Side-chain changes in a nanobody against NusB

The target is the transcription antitermination protein NusB.

Target sequence: MRKVGIKSRRKARQLALEVAYRLDLLSEEVNSTCQDVLSREECDNMCREFLTVIITSLEQHIDKIDELIKDSLVNWDFDRLSYIERAIMRIAVAELLGAADVPYKVTLSEAVELAKTYSTPSAAAFINGILDNIVEKLGIKKE

Starting nanobody, numbered sequentially along the chain: DVQLQASGGGSVQAGGSLRLSCVASQNIERFVDTGWYRQVPGSQRERVALIIFGRIFYAGSVEGRFTISRDNAKNSIYLQMNNLKPEDSAVYYCRAENSHDYWGQGTQVTVSS

Predicted starting complex, target first:
Amino acid sequence: MRKVGIKSRRKARQLALEVAYRLDLLSEEVNSTCQDVLSREECDNMCREFLTVIITSLEQHIDKIDELIKDSLVNWDFDRLSYIERAIMRIAVAELLGAADVPYKVTLSEAVELAKTYSTPSAAAFINGILDNIVEKLGIKKE
Amino acid sequence: DVQLQASGGGSVQAGGSLRLSCVASQNIERFVDTGWYRQVPGSQRERVALIIFGRIFYAGSVEGRFTISRDNAKNSIYLQMNNLKPEDSAVYYCRAENSHDYWGQGTQVTVSS
């Protein structure tokens, strides 16, 4: 049961990444893109719930999310990030802000795994550093 | 570094067909975003056809006439262009992205009325 929930949330993060990427690159309407991914057979009820949490948070907090990312960048322009790197960071920060029941270390670990899957090991290290800084700026206790 | 080699452009009468090919120097399976853009001199590059996370997206102006496909075994991306119109005349560029944005050198398509 708990392992099924872990897989459902991981699938939700993968689909959230696709949504964030498509909204950014293609300028798609949020509702249509969300309906596309929410209807997929591999997204069960727990996946749909968690995906909805992430995307709602992303929409609600997009300006704050982008400012947090921008403020944590060193010698790098936000607009010059690759679409995939920006999307990973956006959904990770959306999760930090919107999913109170998820420990921040899980959120960061899952973002690193997305970067390893869809980008490079060096991008994963870069993303981890940015997100760790954002956790500190948000006042989330590091244990 | 990844290199993309675009080919298949040429001159054709309106209503004709062309098939563009783009060969990558590395395994294209690792790219989440592959596809074709085009550019008329003095304008920005515009999206034509993309494969993003395995899903296909077409510009409205080409939907129903163009078909994108990908052959991972051949590290190749194709664009079949049917019922070509003069407004399709452009330099066509293939693109691939995962962490870095890679572009082909372009191939000229010219459609005569």

All structures and outcomes here come from computational prediction, not from an assay.

1. The first mutant was R95Y+S99L, both in CDR3. R95 only grazed the target's Y21 and Y83, while S99 hydrogen-bonded to the target's E85 and S119. The predicted interaction with NusB suffered, and the starting design remained the baseline. Y95 found no steady partner, L99 rested against E85 without either hydrogen bond, and the binder's E97 lost its bond to Y21. Those polar losses may have been the cost, though neither change could be blamed alone.

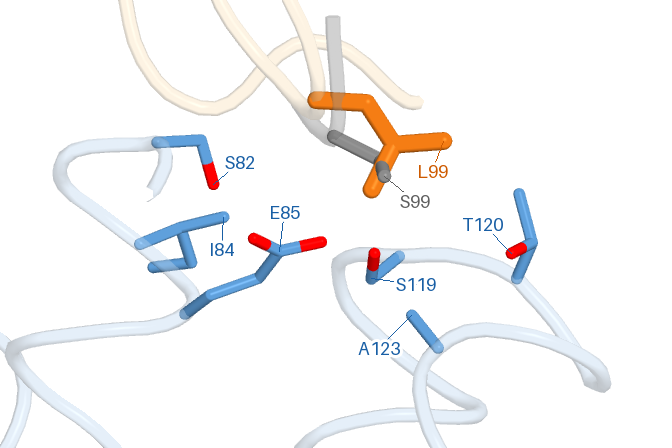
S99L beside the target's E85, S119 and T120, with the old side chain gray, the new one orange and target residues blue. In every panel, a dashed line is a polar contact in that particular model; the text goes by what most predictions agree on, which may be fewer bonds.

2. F53Y added a hydroxyl to a CDR2 ring that sat among the target's L17, E18, Y21 and Y118. The model indicated severely impaired binding, and the change was dropped. Y53 kept the other contacts but no longer reached L17. A polar tip is probably a poor match for that leucine, since burying a hydroxyl without a partner is costly.

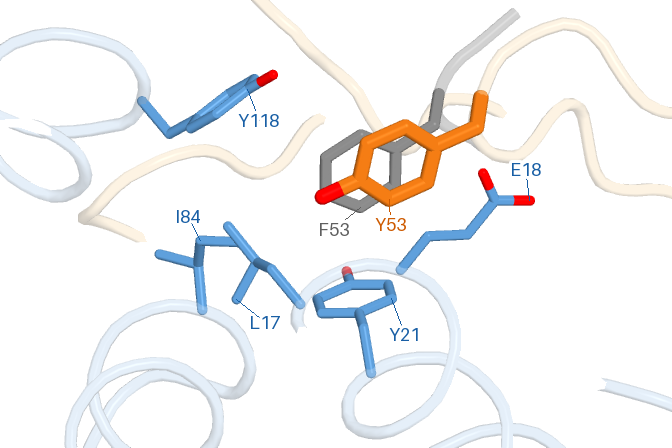
F53Y among the target's L17, E18, Y21 and Y118.

3. F53L+R95G replaced the same ring with an aliphatic side chain and removed the arginine at the edge of the target's Y21 and Y83. In silico it looked like a downgrade, so the baseline stood. L53 touched E18 and Y118 but missed L17 and Y21, and G95 made no stable contact. The binder's R55 also lost its salt bridge to the target's D36, and E97 its hydrogen bonds. Leucine may have been too small for the site, but the glycine could have contributed too.

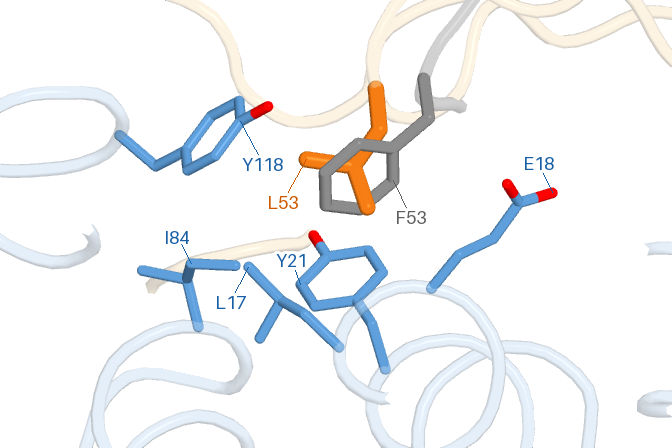
F53L with the target's L17, E18, Y21 and Y118.

4. E97D+N98T altered adjacent CDR3 residues. E97 hydrogen-bonded to the target's Y21 and the backbone of Y83, while N98 brushed S82, I84, Y118 and S119. The prediction was a probable wash, and neither change was kept. D97 retained both bonds and added one to the I84 backbone, and T98 made a backbone hydrogen bond with S82. The binder's S99 eased away from the target's S119, so gains and losses may have canceled.

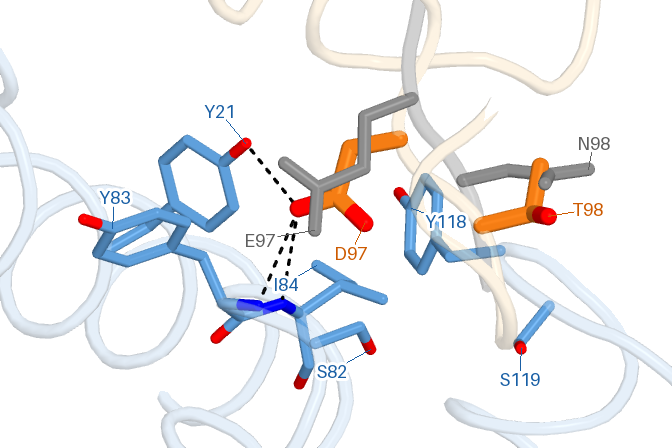
E97D+N98T near the target's Y21, S82, Y83 and I84.

5. R55Y changed a CDR2 arginine that formed a salt bridge with the target's D36 but also lay close to its R22 and R40. The modelled binding became tighter, and this mutant became the baseline. Y55 lay against R22 and D36, and the binder's I52 picked up R22 as F57 let it go. Relieving repulsion between positive charges was apparently worth more than the salt bridge, and an aromatic face is a good neighbor for arginine.

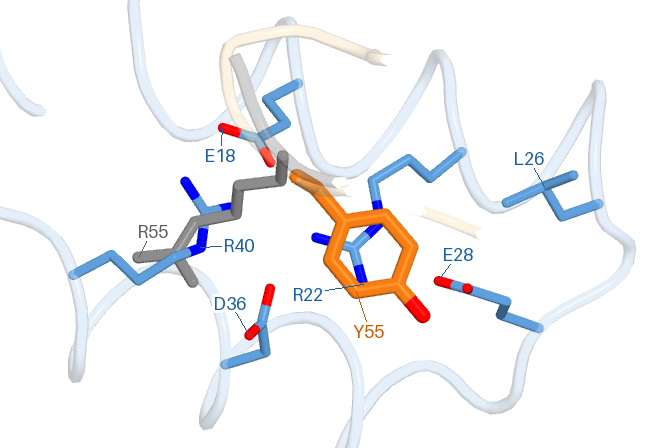
R55Y with the target's R22, D36 and R40.

6. L50F+I52V enlarged one CDR2 side chain and trimmed another. L50 scarcely met the target's L25 and L26, whereas I52 nestled against Y21, R22 and L26. Introduced into the baseline, the pair greatly weakened predicted binding and was discarded. F50 reached L26, but V52 traded R22 and L26 for L25, and the binder's Y55 lost the target's D36. The redistributed bulk probably fitted this helix less well, though the two effects could not be separated.

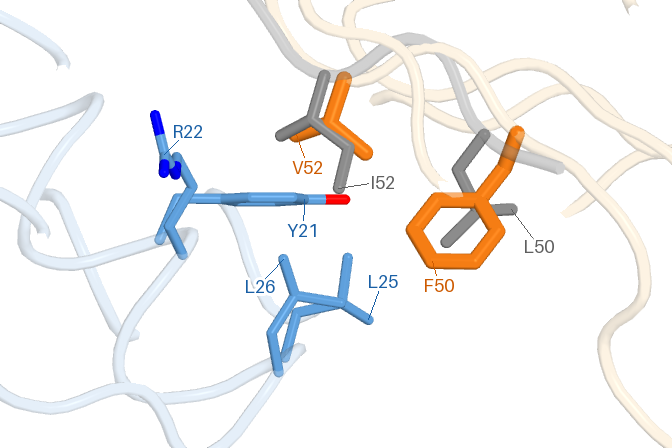
L50F+I52V against the target's Y21, R22, L25 and L26.

7. Next came F53W+E97D. In the current baseline, F53 contacted the target's L17, E18, Y21, I84 and Y118, with a backbone hydrogen bond to R40. E97 lay along Y21, S82 and Y83 and bonded to the Y83 and I84 backbone. The computed interaction benefited, and both changes were carried forward. W53 kept all of the phenylalanine's partners, while D97 was left barely in contact. The binder's Y55 gained L26, and N98 settled against Y118, bonding to its backbone. The larger ring plausibly filled the site better, but tryptophan was not tested without E97D.

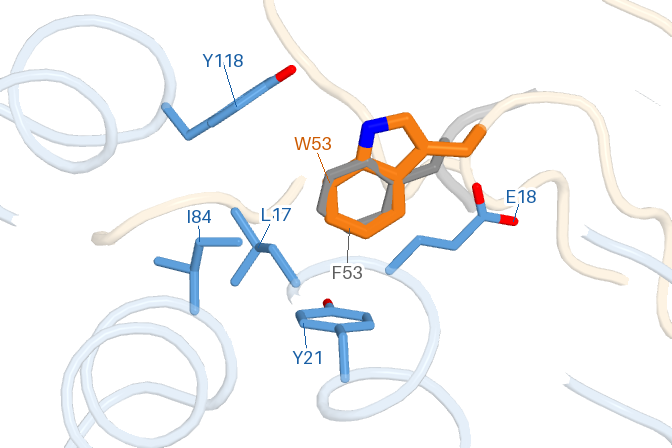
F53W among the target's L17, E18, Y21, I84 and Y118.

8. Y55R restored the original arginine in place of a tyrosine that now touched the target's R22, L26, E28 and D36 and hydrogen-bonded to E28. The model returned impaired binding, so Y55 stayed. R55 recovered the D36 salt bridge but again sat close to R22 and R40, and the binder's N98 and S99 loosened their hold on the target's Y118 and S119. This agreed with mutant 5: the patch seemed to prefer a neutral ring to another positive charge.

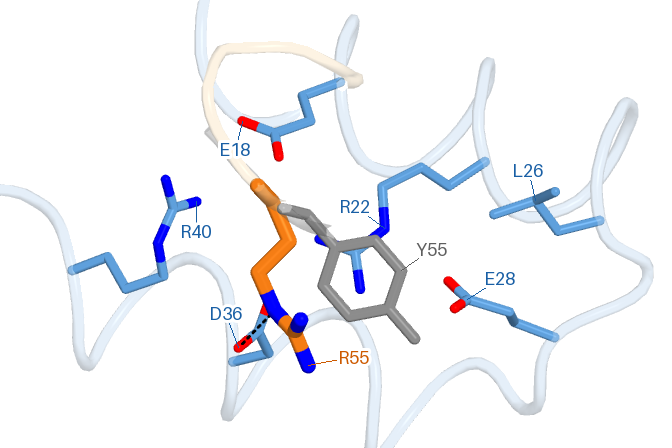
Y55R with the target's R22, E28, D36 and R40.

9. D33W+W53S put a large ring in CDR1 and took one out of CDR2. D33 hydrogen-bonded to the target's Y21, and W53 occupied the site between L17, Y21 and Y118. The computed result was a major downgrade, and the mutant was set aside. The model could not place the nanobody with any confidence, so there were no new contacts to interpret. Emptying the aromatic site, crowding Y21, or both could have been responsible.

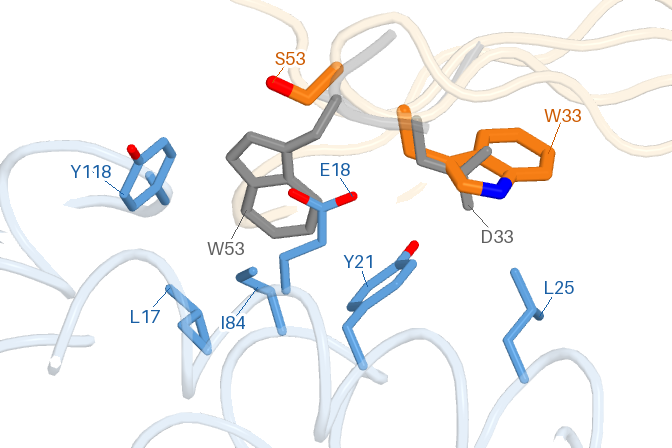
D33W+W53S laid onto the earlier design's pose, near the target's L17, Y21, L25 and Y118.

10. R95G, this time alone, removed a side chain that only skimmed the target's Y21 and Y83. The prediction was a probable impairment, and R95 was retained. G95 had no lasting contact, and the binder's I52, N98 and S99 lost their packing against the target's R22, Y118 and S119, respectively. The arginine's own contacts did not explain this. It may have supported the shape of CDR3, which glycine would make more flexible.

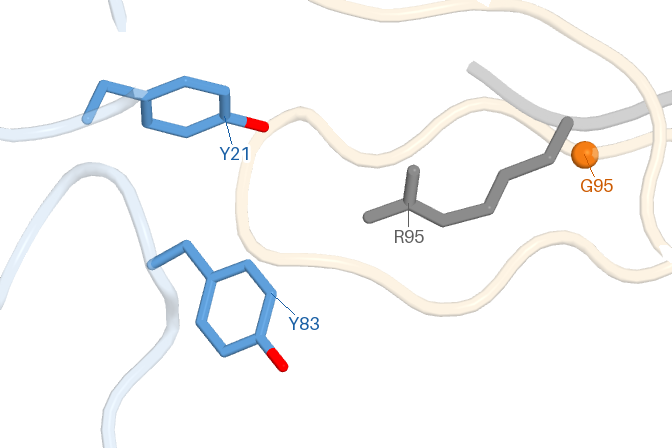
R95G near the target's Y21 and Y83.

11. Y55L+D97T replaced the ring spanning the target's R22, L26, E28 and D36, along with an aspartate only loosely touching Y21 and Y83. Binding was expected to be much weaker, and the baseline was unchanged. L55 touched only R40, T97 remained marginal, and the binder's I52 lost R22. Leucine offers neither a flat face nor a hydroxyl for E28, which made it the likelier culprit, although D97T was not tested separately.

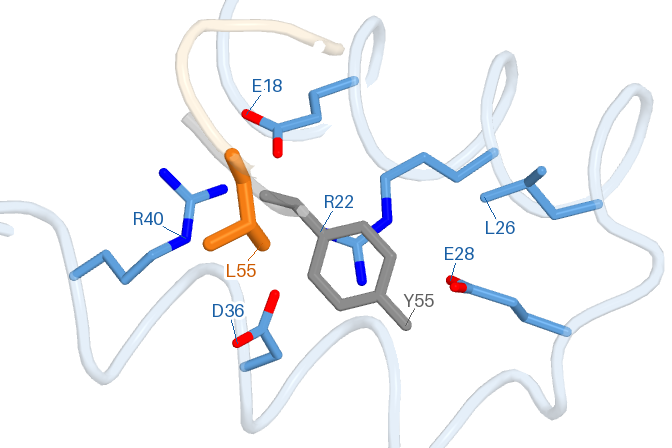
Y55L with the target's R22, L26, E28, D36 and R40.

12. S99N lengthened a polar residue that touched and hydrogen-bonded to the target's S119. Predicted binding was left essentially unchanged, so the serine stayed. N99 kept the S119 bond and gained both a bond and close contact with S82. An additional hydrogen bond may bring little when it merely replaces one to water.

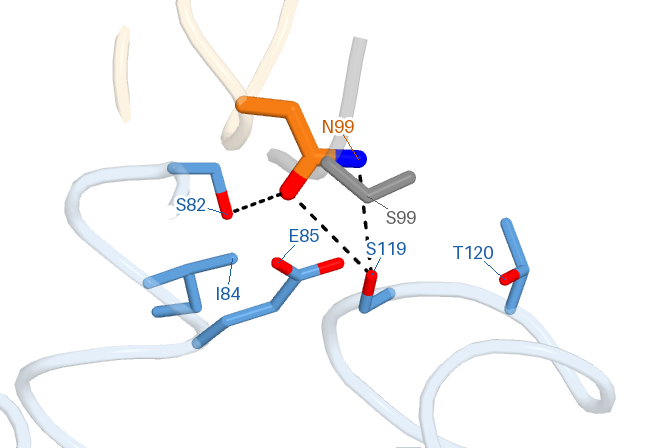
S99N near the target's S82 and S119.

13. L50I swapped isomers at a position in only light contact with the target's L25 and L26. The modelled interaction suffered badly, and L50 was kept. I50 was just as peripheral, but its neighbors rearranged. The binder's R47 moved its packing from L25 to L26, and Y55 left L26 and switched its hydrogen bond from the target's E28 to E41. Branching next to the backbone may have disturbed CDR2, though the direct contacts did not account for so large a drop.

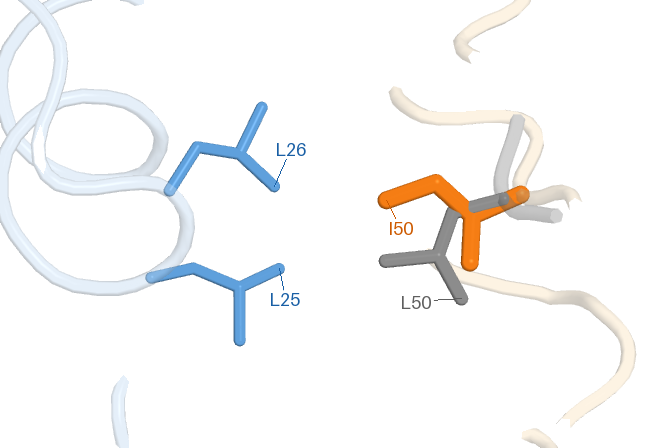
L50I beside the target's L25 and L26.

14. I52L+Y55N changed two residues that shared the target's R22 and L26, with I52 also touching Y21 and Y55 reaching E28 and D36. The model reported sharply impaired binding, and both changes were dropped. The whole pose shifted: L52 lay on L25 and L26, N55 bonded to R40, and the binder's W53 and N98 lost their packing on Y118. The original pair had probably helped hold the nanobody in register, but their individual shares were unclear.

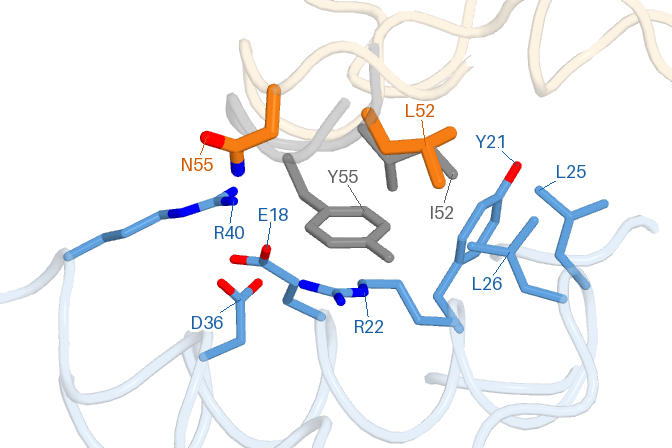
I52L+Y55N with the target's Y21, R22, L25, L26 and R40.

15. N98V+S99P made two polar CDR3 residues nonpolar. N98 lay against the target's Y118 and bonded to its backbone, and S99 bonded to S119. In silico this looked like an upgrade, and it became the baseline. Both hydrogen bonds disappeared, but V98 tucked against Y21, I84 and Y118 while P99 rested on S119. The binder's W53 gave up I84. Valine likely suited that hydrophobic cluster and proline may have stiffened the loop, though the gain could only be credited to the pair.

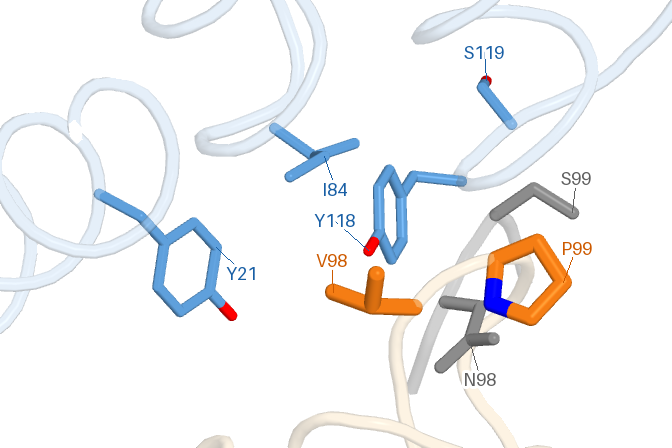
N98V+S99P near the target's Y21, I84, Y118 and S119, with the old binder laid onto the new pose.

16. L50K+F57Y introduced polar groups at the target's leucines, where L50 grazed L25 and L26 and F57 leaned on L26. The prediction was a probable wash, and the baseline was kept. K50 lay against L25, and Y57 preserved the L26 contact. Both could presumably present their carbon portions to the leucines while leaving their polar ends in water.

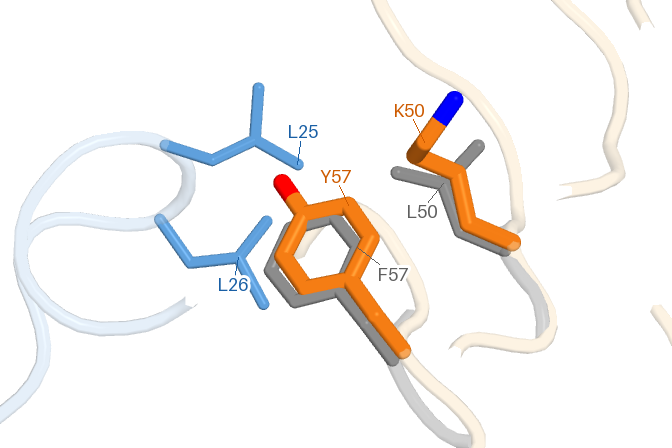
L50K+F57Y beside the target's L25 and L26.

The best design was mutant 15, carrying F53W+R55Y+E97D+N98V+S99P relative to the start. Its predicted binding was far better than the original's, and its interface was modelled with confidence.

Final sequence: DVQLQASGGGSVQAGGSLRLSCVASQNIERFVDTGWYRQVPGSQRERVALIIWGYIFYAGSVEGRFTISRDNAKNSIYLQMNNLKPEDSAVYYCRADVPHDYWGQGTQVTVSS

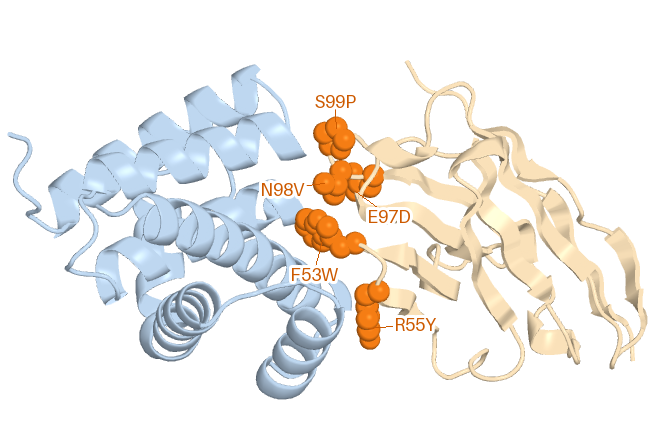
The final complex, with NusB pale blue, the nanobody pale orange and side chains that differ from the start as orange spheres.

Taken together, the predictions favored a binder built around the target's Y21 and its hydrophobic neighbors. Binder position 53 did best with a large aromatic lacking a hydroxyl, reaching the target's L17, E18, Y21 and Y118. Position 55 favored tyrosine across the target's R22, E28 and D36. In CDR3, the nonpolar V98 and P99 together covered the target's I84, Y118 and S119. The best design also retained D33 for its hydrogen bond to Y21, and I52 and F57 against the target's L26.

The predictions disfavored tyrosine at binder position 53 and arginine at 55, and every mutant with a smaller side chain at either position did worse. They also argued against isoleucine at 50 and glycine at 95, although those positions hardly touched NusB. Additional CDR3 hydrogen bonds brought no predicted gain, so the better bet was well-fitted packing with the supporting residues left intact.